# Changing a minibinder against 4-carboxymuconolactone decarboxylase

The target is 4-carboxymuconolactone decarboxylase from Pseudomonadota.

Target sequence: MKDAMERGLAVFEQLRGAERARNMADSMTDGKFGASMAALSIDFVFGSVWAREGLDRRARSLVTLGILIALRQRDELKNHVRIALTNGLSMGEIEEVMIQASVYAGFPAAHTASNAAAEVLEALEIERGSAVNGR

Starting binder sequence: SMSEEEEEELKKEIRRLFRKAMKVLERAGESGSLSEEQISAFEKLIENAAKQPDGEEKKEKLKQILVEIFEEMENSNMI

The predicted pose of the binder on its target:
Amino acid sequence: MKDAMERGLAVFEQLRGAERARNMADSMTDGKFGASMAALSIDFVFGSVWAREGLDRRARSLVTLGILIALRQRDELKNHVRIALTNGLSMGEIEEVMIQASVYAGFPAAHTASNAAAEVLEALEIERGSAVNGR
Amino acid sequence: SMSEEEEEELKKEIRRLFRKAMKVLERAGESGSLSEEQISAFEKLIENAAKQPDGEEKKEKLKQILVEIFEEMENSNMI
């Protein structure tokens, strides 16, 4: 059985990628301002909440997206659109979350979220175009 | 070598990438996802790339700068 810190780094890597996981692991122990919050993020958010088996990762992403739309947390929403795609949601399913949220969080919040998701899609196209063209 | 149509399309794409990069930096400044120092550094990179002749190399450099901006903005997200 792994402790929450080890589990959290593994989950973080699965959601955000190996390079960011290495950077996060380094920042937890670098002694700079923010190191304690980084460690709590890994230990609690990823190791103690995202790692739970009571909801699968797709379902956790659906809940997270809905909350971030309602709170109008644009940058964190963009981060979780990328995570949702990694967890197997399609852009069409992400759009359905925004449609659903328009009823309960309000149409302006859902519209802002739709624009933020479109920005992620454009960024992904630019990122993929650069890698493909470089071959 | 390049037709006038191909050259014009390349210049159009370069202008699009330039505008996109500047807009992304403006939003990053408003949201605080990048520091003023980071924004200034990226602005200098974009300006230096813009001084180069229009061509595939300039287009690819602007794409590369955009990818770096996206990566730095994502680094600010902890959860």

All structures and effects on binding described here come from computation, not experiment.

## Tyrosine in place of Arg27

With tyrosine in place of Arg27 in the binder's first helix, the design is expected to reduce affinity sharply. The arginine lies near the target's Arg74, a like charge, but forms a salt bridge with its Glu119. Neutral tyrosine cannot supply that bridge, and the complex is no longer modelled with confidence. Arginine stays.

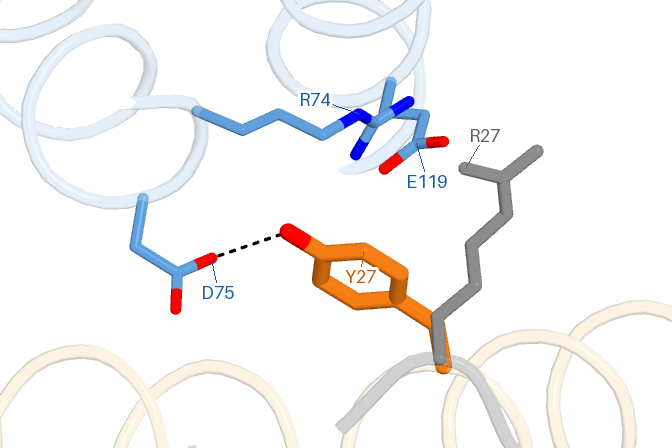
Tyrosine (new side chain, orange) in place of Arg27 (old, gray), with the target's Arg74, Asp75 and Glu119 (blue). Each close-up shows one of several predicted models, with close polar atoms joined by dashes; the text goes by what most predictions agree on, which may be fewer bonds.

## Tyrosine in place of Asn75

Tyrosine in place of Asn75, in the binder's third helix, is predicted to be very damaging. The asparagine only grazes the target's Arg20, and the tyrosine design has no reliable bound arrangement. So light a contact does not explain the loss, though the ring may be too bulky. The baseline is still the starting sequence.

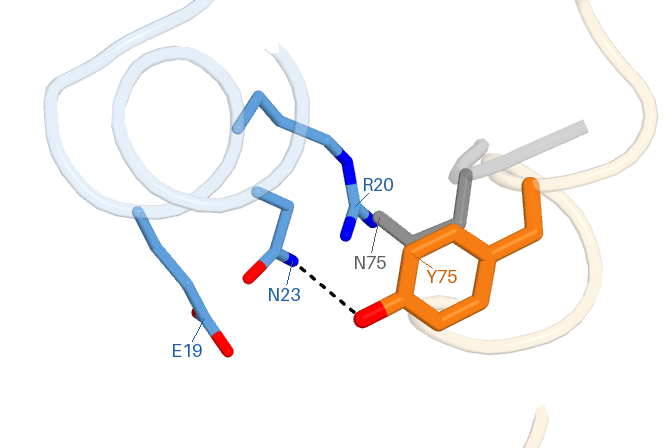
Tyrosine in place of Asn75, with the target's Glu19, Arg20 and Asn23.

## Valine in place of Asn77

Placing valine in place of Asn77, in the binder's terminal loop, is expected to enhance affinity. Like asparagine, valine makes a backbone hydrogen bond to the target's Arg16 and rests against Asn79, but it also packs against the target's Asp75 and Glu76. The binder's Ile79 gains contact with the target's Phe46, while the binder's Met78 loses a backbone hydrogen bond to Ser41. The added packing probably outweighs that loss. This design becomes the baseline.

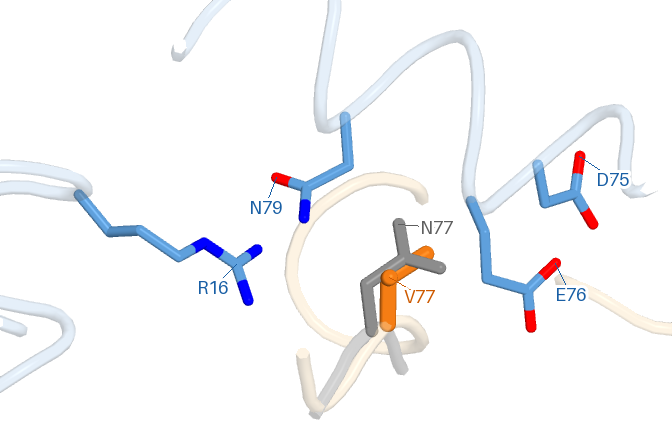
Valine in place of Asn77, with the target's Arg16, Asp75, Glu76 and Asn79.

## Glutamine in place of Glu68

Glutamine in place of Glu68, in the third helix, is predicted to be tolerated, with no real gain. The glutamate merely brushes the target's Arg135 and glutamine has no lasting partner, so this charge seems to matter little. The change is not kept.

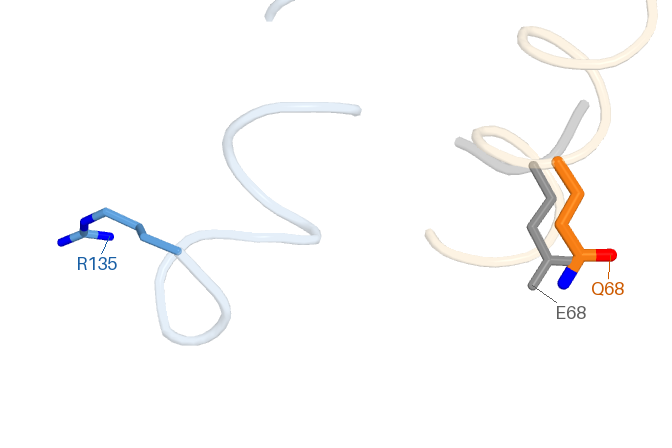
Glutamine in place of Glu68, with the target's Arg135.

## Aspartate in place of Val77

A large drop in affinity is expected from aspartate in place of Val77. Valine lies against the target's acidic Asp75 and Glu76, which would likely repel another carboxylate, whereas neutral asparagine was accommodated there. No dependable complex emerges, and valine remains.

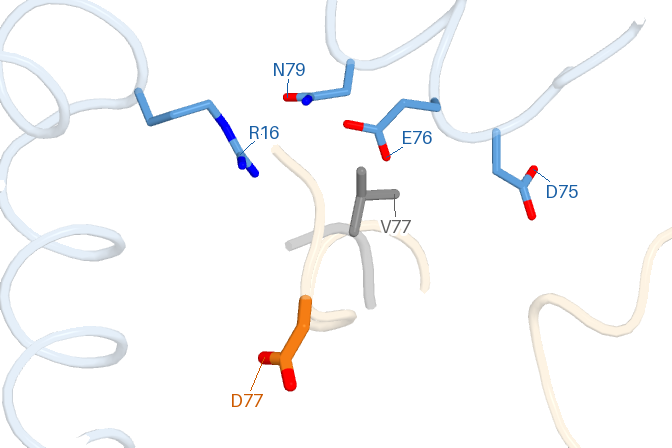
Aspartate in place of Val77, with the target's Arg16, Asp75, Glu76 and Asn79.

## Tryptophan in place of Arg27

Tryptophan in place of Arg27 is predicted to be severely damaging. In the baseline, arginine both packs against the target's Glu119 and pairs with its charge; with tryptophan, the binder's placement becomes uncertain. Both aromatic replacements suggest a need for positive charge, a slender side chain, or both. Arginine is retained.

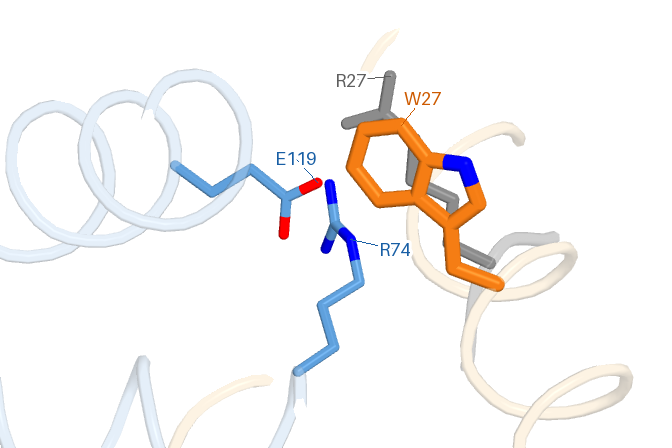
Tryptophan in place of Arg27, with the target's Arg74 and Glu119.

## Histidine in place of Met73, alanine in place of Val77

This design combines histidine in place of Met73, in the third helix, with alanine in place of Val77, and is expected to reduce affinity. Methionine has only a glancing contact with the target's Lys78, while valine packs against Asp75, Glu76 and Asn79. Alanine may be too small to do the same, but the new complex is uncertain and neither change can be blamed alone. Both are dropped.

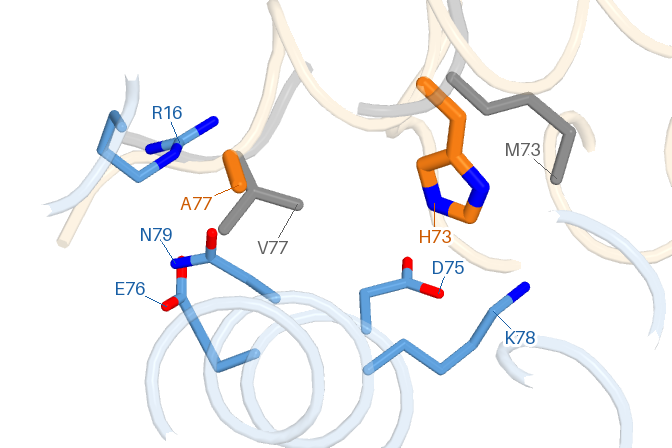
Alanine in place of Val77 and histidine in place of Met73, with the target's Arg16, Asp75, Glu76, Lys78 and Asn79.

## Phenylalanine in place of Glu74

Phenylalanine in place of Glu74, in the third helix, is expected to reduce affinity greatly. The glutamate forms salt bridges with the target's Arg20 and Arg82, and its backbone hydrogen-bonds to Arg16. A nonpolar ring cannot balance those positive charges, which may be why no convincing complex is found. The baseline keeps glutamate.

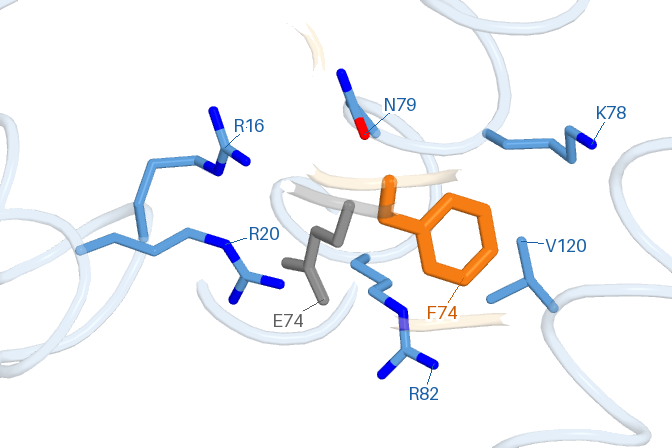
Phenylalanine in place of Glu74, with the target's Arg16, Arg20, Lys78, Asn79, Arg82 and Val120.

## Glutamate in place of Val24, leucine in place of Ser33

Together, glutamate in place of Val24 and leucine in place of Ser33 are predicted to be advantageous. Valine, in the first helix, has no steady partner, but glutamate reaches the target's Lys78 to form a salt bridge, despite the like charge of nearby Glu119. In the following loop, leucine packs against the target's Asp75, which serine hardly reaches. Either change or both could account for the gain, and both enter the baseline.

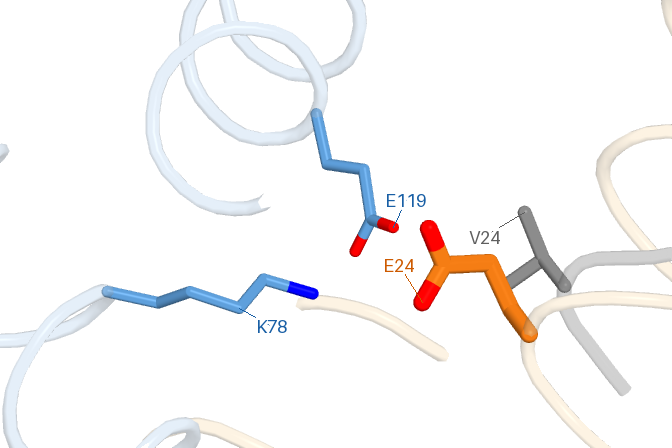
Glutamate in place of Val24, with the target's Lys78 and Glu119.

## Leucine in place of Phe70

With leucine in place of Phe70, expected affinity is greatly reduced. From the third helix, the ring lies across the target's Ala123, Ile126 and Glu127. Leucine is also hydrophobic, but it is smaller and lacks a flat face, so it may cover this patch poorly. Its complex cannot be modelled reliably, and phenylalanine stays.

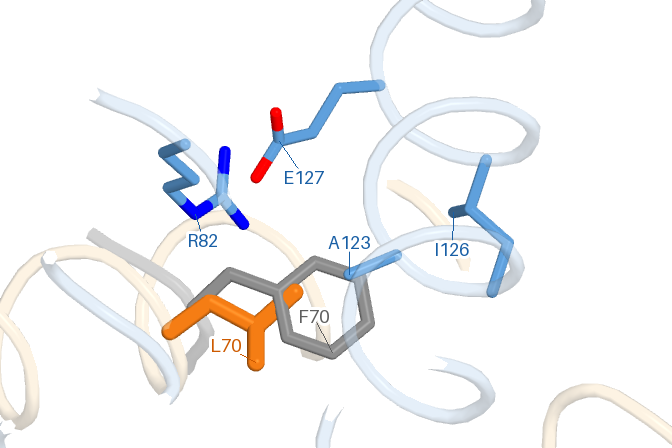
Leucine in place of Phe70, with the target's Arg82, Ala123, Ile126 and Glu127.

## Isoleucine in place of Lys20

Isoleucine in place of Lys20, in the first helix, is expected to enhance affinity. Lysine packs against the target's Glu122 and forms a salt bridge with it; isoleucine keeps only the packing. Elsewhere, the binder's Glu71 comes near the like-charged Glu19 of the target. These contacts do not explain the gain, though the bridge may be dispensable because the binder's Arg16 also pairs with Glu122. Isoleucine joins the baseline.

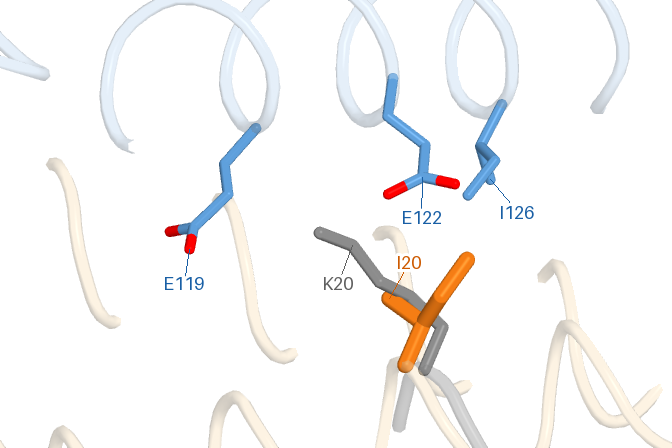
Isoleucine in place of Lys20, with the target's Glu119, Glu122 and Ile126.

## Aspartate in place of Asn48

Aspartate in place of Asn48, in the second helix, is predicted to be tolerated, leaving affinity about the same. Neither side chain steadily touches the target. The binder's Arg27 picks up packing against the target's Arg74, to no evident benefit, and the baseline stands.

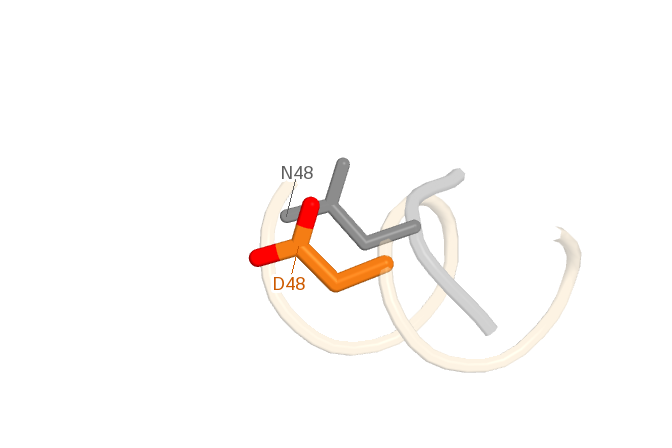
Aspartate in place of Asn48, with no target residue near enough to be drawn.

## Glutamine in place of Lys63

Glutamine in place of Lys63, in the third helix, is predicted to be damaging. Lysine only skims the target's Ile126, Gly129 and Ser130, whereas glutamine packs against Ile126 and hydrogen-bonds to Asn133. However, the binder's Met78 loses its backbone hydrogen bond to the target's Arg16, a distant cost that may outweigh the local gains. Lysine is kept.

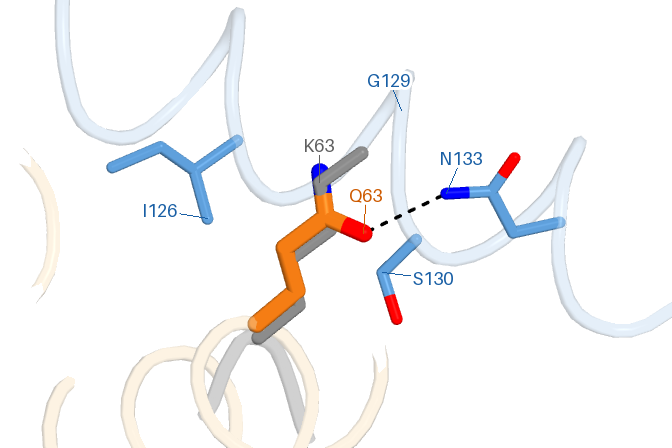
Glutamine in place of Lys63, with the target's Ile126, Gly129, Ser130 and Asn133.

## Glutamate in place of Gln64

Little change in affinity is expected with glutamate in place of Gln64. This third-helix glutamine scarcely meets the target's Ser130, and glutamate finds no stable contact, so the position appears peripheral. The baseline is unchanged.

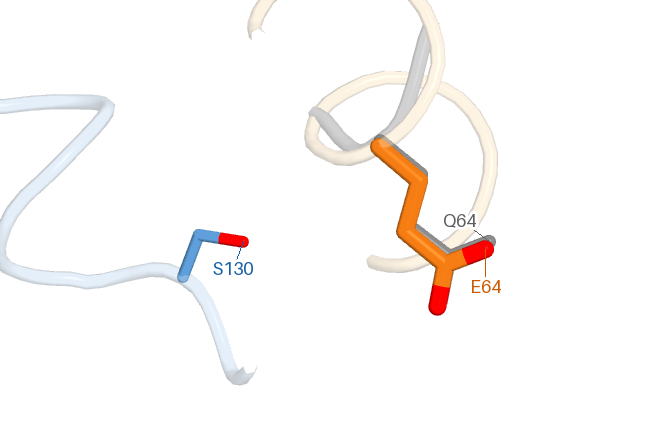
Glutamate in place of Gln64, with the target's Ser130.

## Leucine in place of Met78

Leucine in place of Met78, in the terminal loop, is predicted to be tolerated without advantage. It preserves the backbone hydrogen bond to the target's Arg16 and the packing against Met37, Ala38 and Ser41, and also reaches Met24. Either hydrophobic side chain seems to suit this site. Methionine remains.

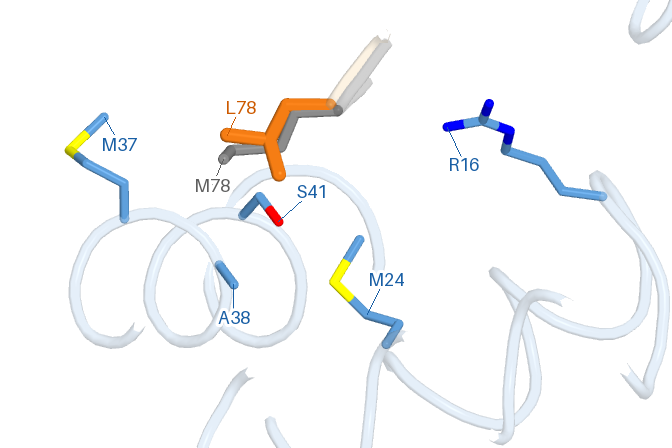
Leucine in place of Met78, with the target's Arg16, Met24, Met37, Ala38 and Ser41.

## Alanine in place of Ser31, isoleucine in place of Glu71

Alanine in place of Ser31, paired with isoleucine in place of Glu71, is predicted to be highly damaging. In the first helix, alanine gives up serine's hydrogen bond to the target's Asp75. In the third, isoleucine replaces a like-charge encounter with the target's Glu19 by packing. The binder's Asn75 trades its hydrogen bond to the target's Arg20 for one to Asn23, its Lys63 settles against Ser130, and its Met78 loses the backbone bond to Arg16. The lost bonds may explain the result, but the two changes cannot be separated. Neither is adopted.

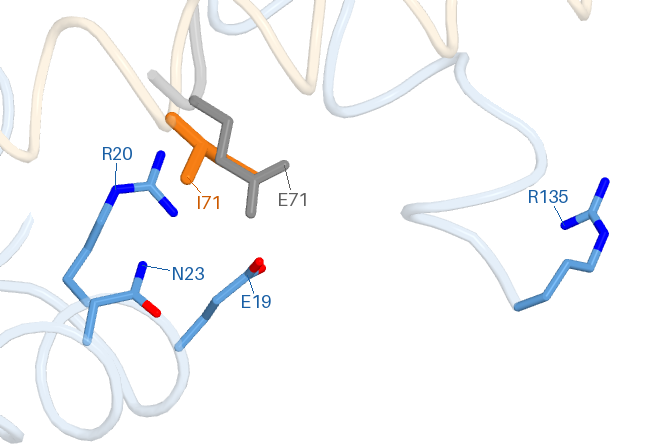
Isoleucine in place of Glu71, with the target's Glu19, Arg20, Asn23 and Arg135.

## The final design

The best design carries Ile20, Glu24, Leu33 and Val77. Its interface is modelled with confidence, and it is expected to enhance affinity substantially over the start.

Final sequence: SMSEEEEEELKKEIRRLFRIAMKELERAGESGLLSEEQISAFEKLIENAAKQPDGEEKKEKLKQILVEIFEEMENSVMI

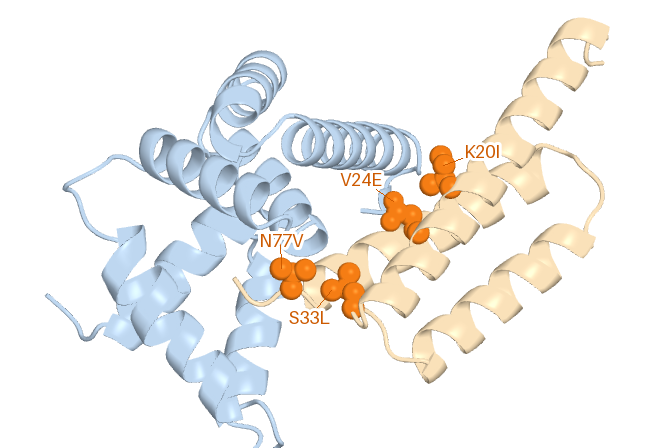
The final complex, with the target pale blue, the binder pale orange and side chains that differ from the start as orange spheres.

## What this target wants from a binder

The predictions favor charge pairing at key sites: the binder's Arg27 with the target's Glu119, and its Glu74 with Arg20 and Arg82. They also favor a broad aromatic ring at binder position 70, over the target's Ala123, Ile126 and Glu127, and isoleucine over lysine at position 20. Glu24 and Leu33 are favored as a pair.

The binder's terminal loop does best with valine at 77 and methionine or leucine at 78, with backbone bonds to the target's Arg16. Its Ile79, never varied, packs against the target's Val45 and Phe46. Binder positions 48, 64 and 68 accept conservative changes.

The predictions argue against aromatic side chains at binder positions 27, 74 and 75, leucine at 70, aspartate at 77, glutamine at 63, and the pairings of His73 with Ala77 and Ala31 with Ile71.